# Reading a Binder Against a DUF6092 Family Protein

The surface to be covered is a face of two helices on a DUF6092 family protein from Dysosmobacter, with the tail end of the chain beside them. One part of this face is oily, lined with leucine, isoleucine, valine, alanine and phenylalanine. Another part is acidic, rich in glutamate. A binder has to satisfy both.

The binder is a small helical protein of 92 residues. Every structure and every change in binding here is computed, not measured in a laboratory, so whether any of these designs truly binds is unknown.

Target sequence: MSMEETFKQLLSFQIASALECAGEPNSYGAVRLLESAQKLIAFGMQWRISSDARLLKIAEQIENERGTALTDRERFYHSVEEISLLMVDII

Starting binder sequence: SELRRLIRRAIRLLRAEGKGEEVKRVLREARSGDSPKDLRILFRLAASANPDLSSDELIERFARALIAEDGADERSVRRLIIRTLLFAYASQ

Folding the sequences together gives this model.
């Protein structure tokens, strides 16, 4: 199993877990998982573990939308859904 | 369960598209017909069979197959499909 494949498996787990948590009354877990996923993307790209430009789109959407968890839960849930869909294209 | 029903509907969809023999072949390697891996295998077959459809369009097609028969909530089914595919990949 390649380092890139292992990286994508971990990223996929974090994003899927965020989607699962986004449906819960407390959105704190989903926000923390998205923050972790964003840091993981930065790590993977900095060290050339992956050069997939679609990862930059995911990281950008996380940065733009994670702040909505406390102010607009429907928008936040939809955003996590869209981020997860972008990840489906990568795996 | 909802995942088992979704897998059954995915199989019916692929058979209706003339992929019945491919479904038999790929599921021979699967375990039970109710695992996340089975859904991912069927999704990849559907993607191969429909190269002009996006992942979003394929997910909508799978979701509609379940909703049409069971009356399930559309957003809930879409979310189930997405997280099932991602968890299946994560656990390879």
């Amino acid at each position: 199993m390649s380092m890139e494949e292992t990286f994508k498996q971990l990223l996929s787990f974090q994003i899927a877990s965020a989607l699962e948590c986004a449906g819960e009354p407390n959105s704190y877990g989903a926000v923390r998982l998205l923050e972790s996923a964003q840091k993981l993307i930065a790590f993977g790209m900095q060290w050339r573990i992956s050069s997939d430009a679609r990862l930059l789109k995911i990281a950008e959407q996380i940065e733009n939308e994670r702040g909505t968890a406390l102010t607009d839960r429907e928008r936040f849930y939809h955003s996590v859904e869209e981020i997860s869909l972008l990840m489906v294209d990568i795996i | 369960s909802e995942l088992r029903r979704l897998i059954r509907r995915a199989i019916r969809l692929l058979r209706a598209e003339g992929k019945g023999e491919e479904v038999k072949r790929v599921l021979r390697e699967a375990r039970s017909g109710d695992s996340p891996k089975d859904l991912r295998i069927l999704f990849r077959l559907a993607a191969s069979a429909n190269p002009d459809l996006s992942s979003d369009e394929l997910i909508e097609r799978f979701a509609r197959a379940l909703i049409a028969e069971d009356g399930a909530d559309e957003r809930s089914v879409r979310r189930l499909i997405i997280r099932t595919l991602l968890f299946a990949y994560a656990s390879q």

On the target, the first helix of the site runs through Glu5, Ser12, Ala16 and Glu20, the second through Glu74, Glu81 and Val88, and Ile91 lies in the tail. On the binder, helices 3, 4 and 5 face the target. Each round applies one or more mutations to the running best, which at first is the starting design.

## 1. R40E + F43V + R83Q

Problem: Two of these mutations sit on the binder's helix 3 and one on helix 5. Is the set harmful or helpful to the complex with the target?

Solution: Harmful, by prediction, and by a large margin; the starting design remains the running best. Binder Phe43 packs against target Val88, and Val43 loses that contact. Arg40 only grazes target Ile91, and Glu40 has no lasting contact at all. Gln83 still packs on target Glu20 and adds Leu19. Valine's smaller side chain may simply reach less of the target, but with three mutations together the blame cannot be divided.

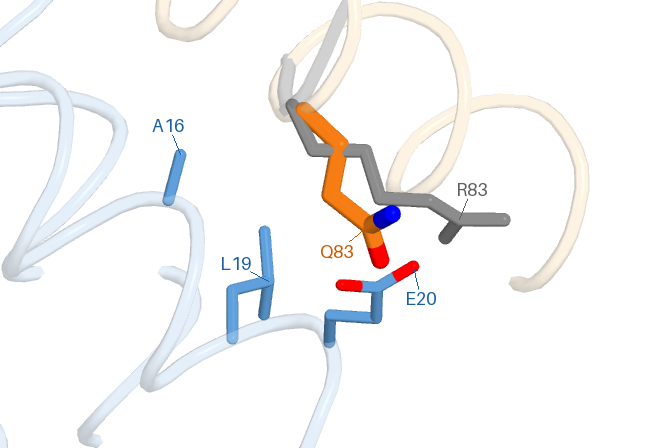
Close-up of R83Q, with the old side chain gray, the new one orange, and target residues Ala16, Leu19 and Glu20 blue. In every panel, a dashed line is a polar contact in that particular model; a bond that most other predictions lack is treated as absent in the text.

## 2. L86V

Problem: Binder residue 86 lies on helix 5, and this mutation trims its side chain while keeping it oily. Verdict on L86V?

Solution: Detrimental, and heavily so in the predictions; Leu86 stays. Leu86 packs among target Ala16, Ser84, Met87 and Val88, while its backbone hydrogen-bonds to Ser12. Val86 keeps Ala16 and Met87 and packs on Ser12, but loses Ser84, Val88 and the hydrogen bond. Nearby, binder Ile82 lets go of target Leu19. The likely reason is size: valine is too small to fill the space leucine occupies. A new salt bridge from binder Arg83 to target Glu20 does not make up for it.

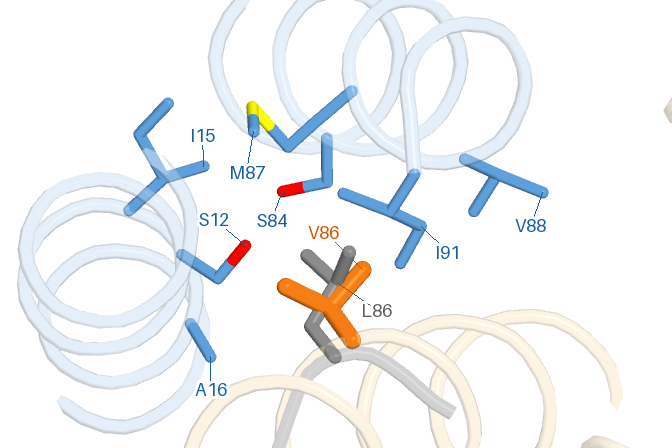
Close-up of L86V beside target residues Ser12, Ala16, Ser84, Met87 and Val88.

## 3. S54T

Problem: Binder residue 54 sits in a loop just before helix 4. Does S54T bring about stronger binding than that of the running best?

Solution: No; the predicted binding roughly matches the reference, and the mutation is not carried forward. Neither Ser54 nor Thr54 has a lasting contact with the target. The two side chains are also alike, both small and carrying a hydroxyl, so a flat result is what one might expect.

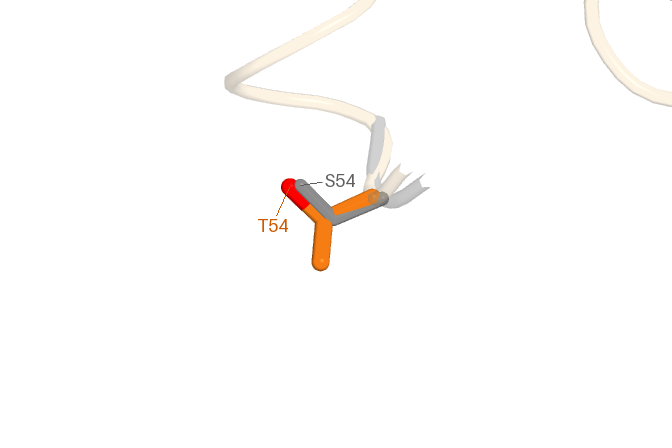
Close-up of S54T, where no target residue is close enough to be drawn.

## 4. I59F + R83N + L86M

Problem: Here helix 4 of the binder receives a larger aromatic side chain, while helix 5 changes at two positions. Is the set harmful or helpful to the complex with the target?

Solution: Harmful, with a large predicted loss; all three original residues stay. In the running best, Ile59 lightly touches target Leu85, Arg83 packs on Glu20, and Leu86 fills its oily site. For the variant, the modelling cannot settle on a trustworthy placement, so there are no new contacts to compare. Leu86 is a plausible weak point, since valine there already fared badly, but this round does not separate it from its two companions.

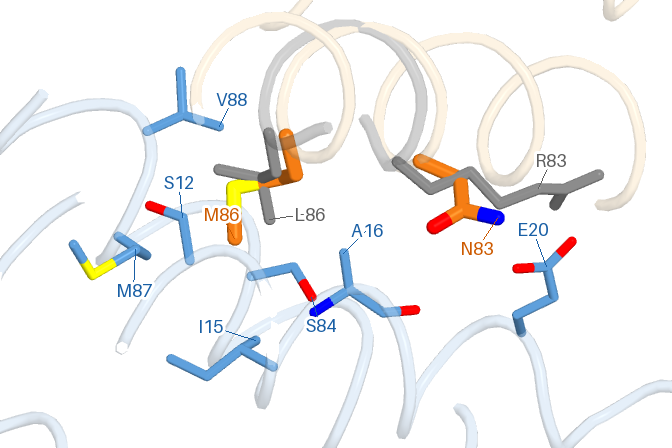
Close-up of L86M and R83N beside target residues Ser12, Ala16, Glu20, Met87 and Val88.

## 5. R79M

Problem: Binder residue 79, on helix 5, trades a positive charge for an uncharged, oily side chain. Verdict on R79M?

Solution: Neutral, as predicted, and so not carried forward. Arg79 packs on target Tyr77 and Glu81 and forms a salt bridge with Glu81. Met79 gives all of that up and packs on Leu19 instead. Meanwhile binder Arg75 begins to pack on Tyr77 and His78, and Arg83 forms a salt bridge with Glu20. An inference is that oily contact at this border between oily and acidic surface can stand in for the lost charge pairing.

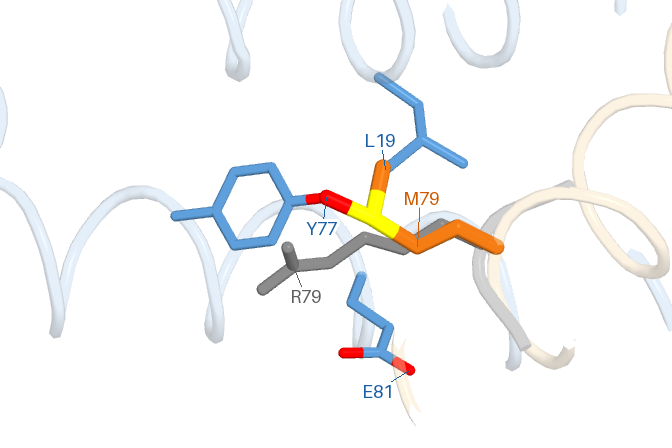
Close-up of R79M beside target residues Leu19, Tyr77 and Glu81.

## 6. D70T

Problem: Binder residue 70 is on helix 4, and the mutation removes a negative charge. Does D70T bring about stronger binding than that of the running best?

Solution: Yes, stronger binding is predicted, and D70T is carried forward. Yet neither Asp70 nor Thr70 has a lasting contact with the target. The one listed gain is elsewhere, a salt bridge between binder Arg83 and target Glu20. That same bridge also appears with L86V, which fares far worse, and with R79M, which changes little, so it is a poor explanation. The contacts leave this improvement unexplained.

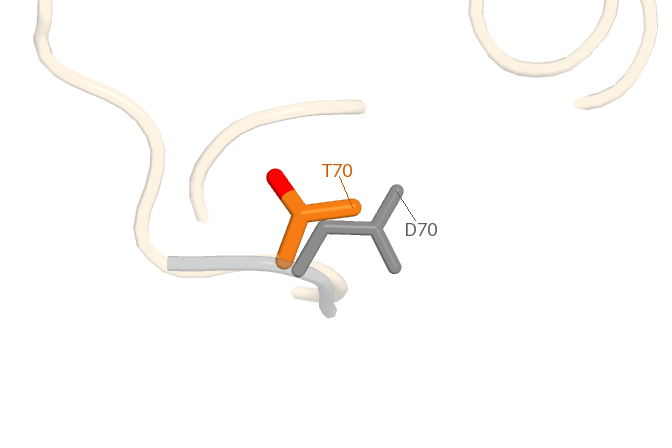
Close-up of D70T, where no target residue is close enough to be drawn.

## 7. R40I

Problem: Binder residue 40, on helix 3, swaps a long charged side chain for a shorter oily one. Is R40I harmful or helpful to the complex with the target?

Solution: Harmful, according to the predictions; Arg40 stays. In the running best its side chain hydrogen-bonds to the backbone of target Ile91. Ile40 has no lasting contact with the target, although binder Ile59 now packs on Val88. Isoleucine's side chain cannot form hydrogen bonds, which probably accounts for at least part of the loss.

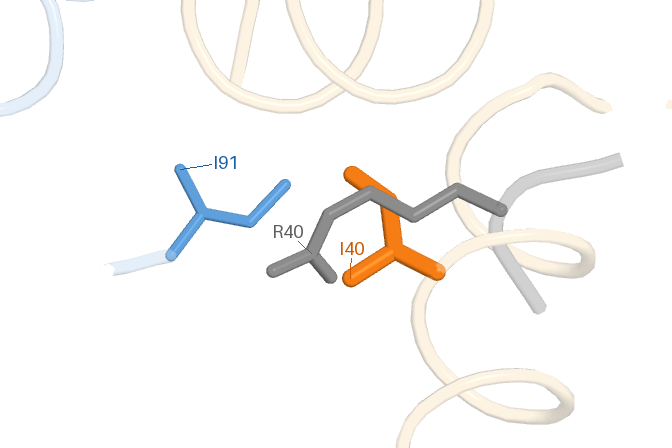
Close-up of R40I beside target residue Ile91.

## 8. D38Q + R40Y + F87L

Problem: Two mutations fall on the binder's helix 3, and the third is on helix 5. Verdict on the set?

Solution: Beneficial, by prediction, and all three are carried forward. Tyr40 replaces Arg40's hydrogen bond with packing on target Ile91, while binder Arg44 now hydrogen-bonds to that residue's backbone. Leu87 keeps Phe87's packing on target Phe13 and adds Ala16. Residue 38 has no lasting target contact before or after, and Arg78 loses its salt bridge with Glu81. Tyrosine's broad aromatic ring may suit oily Ile91, but no round isolates these mutations, so none earns the credit alone.

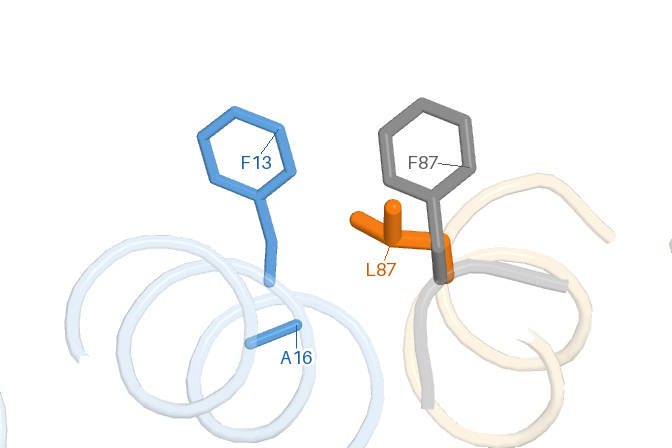
Close-up of F87L beside target residues Phe13 and Ala16.

## 9. Y40R + R44Y + Q92K

Problem: Arginine returns to binder position 40, tyrosine goes to 44 on the same helix, and the binder's last residue becomes lysine. Does the set bring about stronger binding than that of the running best?

Solution: No, binding weakens greatly in the predictions; Tyr40, Arg44 and Gln92 stay. Tyr40's packing on target Ile91 and Arg44's hydrogen bond to its backbone both vanish, and neither replacement finds a lasting contact. Lys92 keeps the backbone hydrogen bond to target Gln9. On helix 5, Arg75 and Arg79 lose their salt bridges with Glu81, though Arg78 gains one. Losing both holds on Ile91 probably contributes, but the mutations' separate effects are unknown.

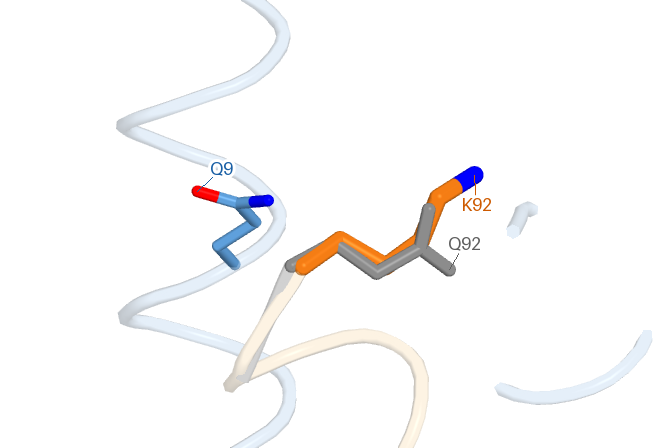
Close-up of Q92K beside target residue Gln9.

## 10. R83N + L85Y + L86P

Problem: Three neighbors on the binder's helix 5 change at once, one of them to proline. Is the set harmful or helpful to the complex with the target?

Solution: Harmful, by a large predicted margin; the running best is unchanged. There, Arg83 packs on and forms a salt bridge with target Glu20, Leu85 grazes Val88 and Ile91, and Leu86 packs on Ala16, Ser84, Met87, Val88 and Ile91. The variant has no dependable predicted placement, so its contacts cannot be read. Proline generally disrupts the middle of a helix, which makes it a reasonable suspect, though not one isolated here.

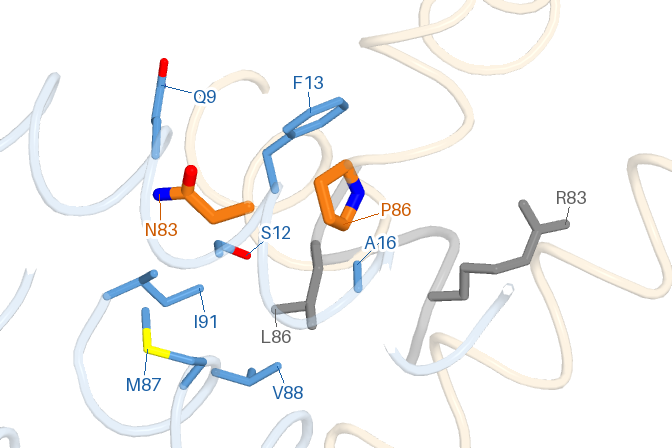
Close-up of L86P and R83N beside target residues Ser12, Phe13, Ala16, Met87, Val88 and Ile91.

## 11. F43K

Problem: On the binder's helix 3, an aromatic side chain gives way to a positively charged one. Verdict on F43K?

Solution: Detrimental, in the predictions; Phe43 stays. Phe43 packs on target Val88, whereas Lys43 hydrogen-bonds to that residue's backbone. Tyr40 also gains a hydrogen bond to the backbone of Ile91, but Arg75 loses its salt bridge with Glu81, and Arg79 loses its contacts with Tyr77. An oily aromatic side chain seems better matched to Val88 than a charged one, even one that finds a hydrogen bond.

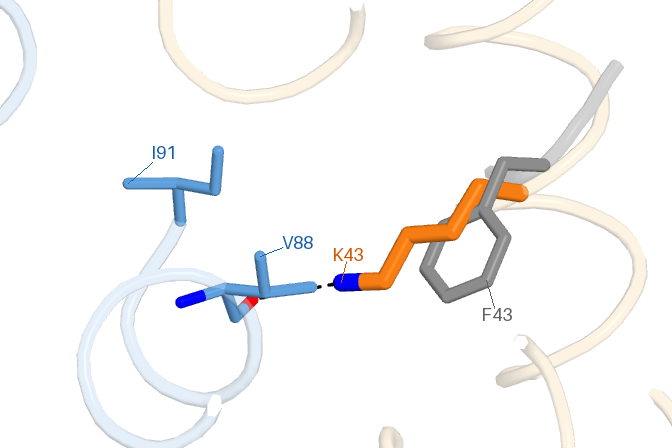
Close-up of F43K beside target residues Val88 and Ile91.

## 12. R79N

Problem: Binder position 79 comes up again, this time with a short, polar, uncharged side chain. Does R79N bring about stronger binding than that of the running best?

Solution: No; predicted binding is about level with the reference, and Arg79 is kept. Arg79 packs on target Leu19, Tyr77 and Glu81, with a hydrogen bond to Tyr77 and a salt bridge with Glu81. Asn79 gives up the salt bridge and the packing on Tyr77, but hydrogen-bonds to both Tyr77 and Glu81 and still packs on Leu19. Polar contact seems to replace the charge well enough. Together with R79M, this suggests that position 79 does not depend on a positive charge.

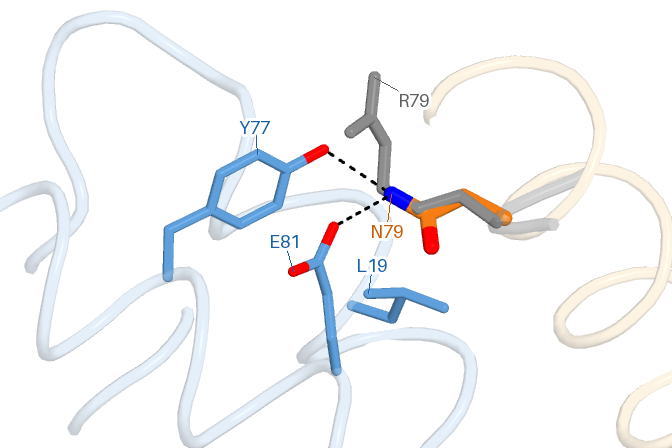
Close-up of R79N beside target residues Leu19, Tyr77 and Glu81.

## 13. L86E

Problem: Binder residue 86 on helix 5 goes from oily to negatively charged, with nothing else altered. Is L86E harmful or helpful to the complex with the target?

Solution: Harmful, with a large predicted loss; Leu86 stays. Leucine here packs on target Ala16, Ser84, Met87, Val88 and Ile91. With glutamate the modelling gives no placement worth trusting, so no replacement contacts can be named. The probable reason is that a charged side chain is poorly suited to such oily surroundings.

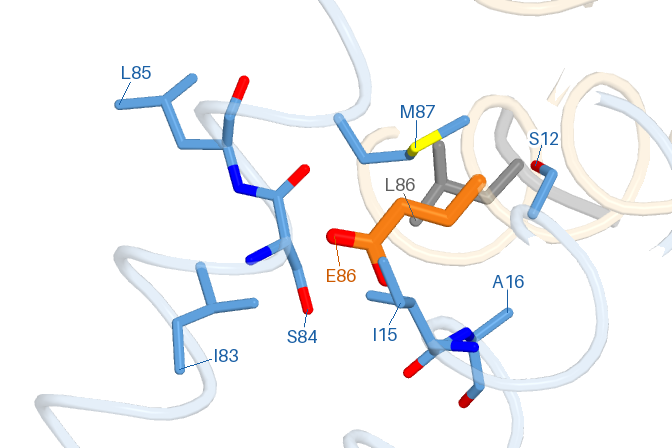
Close-up of L86E, the variant laid onto the earlier design's pose, beside target residues Ser12, Ala16, Ser84 and Met87.

## 14. R44K

Problem: One positively charged side chain replaces another on the binder's helix 3. Verdict on R44K?

Solution: Neutral, by prediction, so Arg44 remains. Both Arg44 and Lys44 hydrogen-bond to the backbone of target Ile91. Since lysine is also long and positively charged, it can plausibly do the same job.

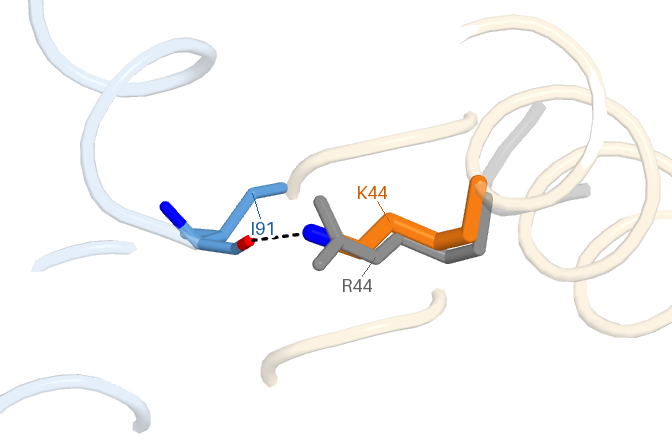
Close-up of R44K beside target residue Ile91.

## 15. I82F

Problem: Binder residue 82, on helix 5, exchanges a branched oily side chain for a larger aromatic one. Does I82F bring about stronger binding than that of the running best?

Solution: No, binding is predicted to weaken; Ile82 stays. It packs on target Leu19, Ser84, Leu85 and Val88, and Phe82 keeps all but Val88. Leu85 and Leu86 of the binder pick up packing on Val88 and Ile15, but Tyr40 loses Ile91 and Arg79 loses Tyr77. Phenylalanine's bulk may be more than this spot accommodates without disturbing its neighbors.

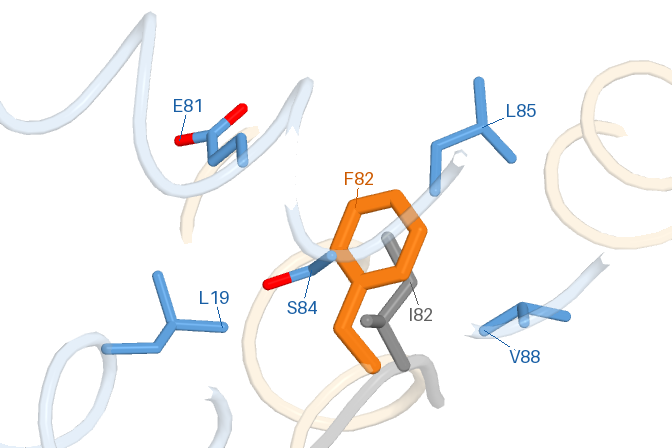
Close-up of I82F beside target residues Leu19, Ser84, Leu85 and Val88.

## 16. R4N + Y40F + A46L

Problem: The binder changes on helix 1 and twice on helix 3, where tyrosine 40 loses only its hydroxyl. Is the set harmful or helpful to the complex with the target?

Solution: Harmful, the predictions say; none of the three is carried forward. Phe40 still packs on target Ile91, just as Tyr40 does, and positions 4 and 46 have no lasting target contact before or after. The contacts therefore do not explain the loss, and the set does not show which mutation is responsible.

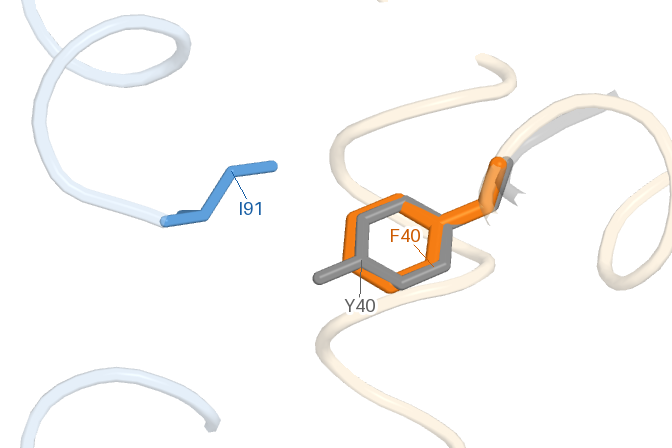
Close-up of Y40F beside target residue Ile91.

## 17. I59G

Problem: On the binder's helix 4, an oily side chain is removed altogether. Verdict on I59G?

Solution: Detrimental, and severely so by prediction; Ile59 stays. It only brushes target Leu85 and Val88, and Gly59 touches nothing lastingly. The larger change is on helix 3, where Tyr40 and Arg44 lose Ile91 and Phe43 loses Val88. Glycine makes helices more flexible, so Ile59 may matter mainly by supporting the binder's own shape.

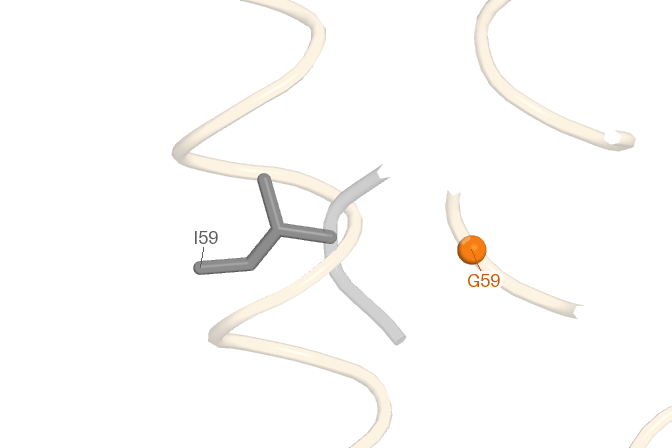
Close-up of I59G, with the old binder laid onto the new pose and no target residue close enough to be drawn.

## 18. D56N + L86E + Y89F

Problem: Glutamate is placed at binder position 86 again, now with a change on helix 4 and another on helix 5. Does the set bring about stronger binding than that of the running best?

Solution: No, binding weakens greatly in the predictions, and the running best stands. In it, Asp56 packs on target Leu85, and Tyr89 packs on Lys8, Gln9, Ser12 and Ile91. The variant yields no reliable placement. L86E alone already fares far worse, so its charge is probably enough to spoil this set; what D56N and Y89F do remains hidden.

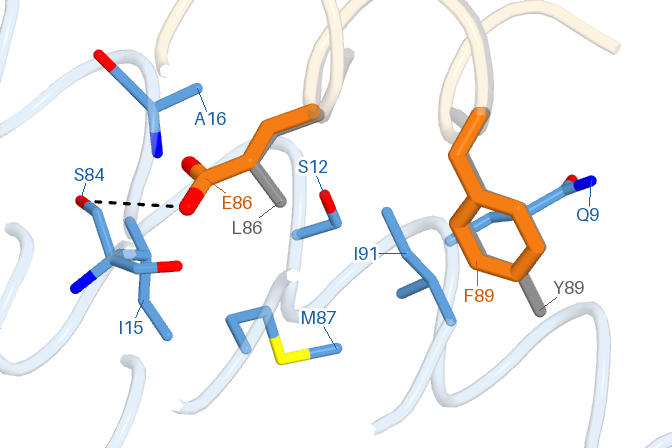
Close-up of L86E and Y89F beside target residues Gln9, Ser12, Ala16, Met87 and Ile91.

## The design that remains

The overall best is the starting design with D38Q, R40Y, D70T and F87L, predicted to bind far better than the start.

Final binder sequence: SELRRLIRRAIRLLRAEGKGEEVKRVLREARSGDSPKQLYILFRLAASANPDLSSDELIERFARALIAETGADERSVRRLIIRTLLLAYASQ

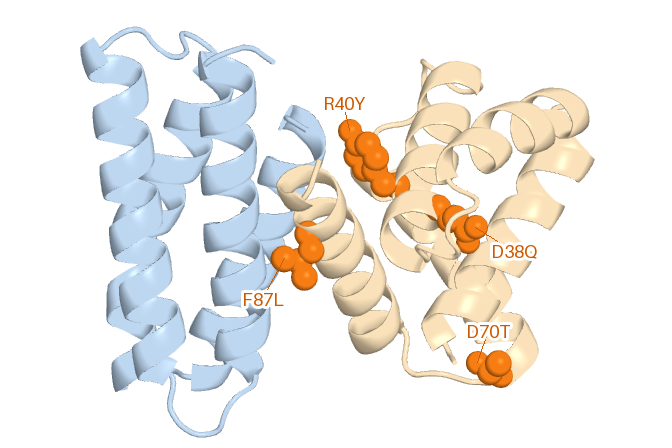
The whole final complex, with the target pale blue, the binder pale orange, and the side chains that differ from the start shown as orange spheres.

## What this target wants from a binder

The predictions favor an oily core on the binder's helix 5. Position 86 is the clearest case: it wants leucine, since valine and glutamate each fail badly alone, and methionine and proline appear only in failing sets. Position 82 favors isoleucine over phenylalanine. Leucine at 87 suits target Phe13 and Ala16, though it arrived in company.

On helix 3, position 43 favors phenylalanine against Val88; lysine is worse, and valine fails within a set. Position 44 favors a long, positively charged side chain that reaches Ile91's backbone, arginine or lysine alike. Position 40 seems to favor tyrosine, with less certainty, because its gain came in a set; isoleucine in place of the earlier arginine was worse.

Near the acidic residues, position 79 is forgiving, accepting arginine, methionine or asparagine. Arginine at 83 pairs with Glu20, but its replacements were tried only in sets, so its importance is unsettled.

Contact is not everything. Keep isoleucine at 59, where glycine is costly, and threonine at 70, whose benefit the contacts leave unexplained. Above all, avoid putting charge into the oily core or trimming the leucine at its center.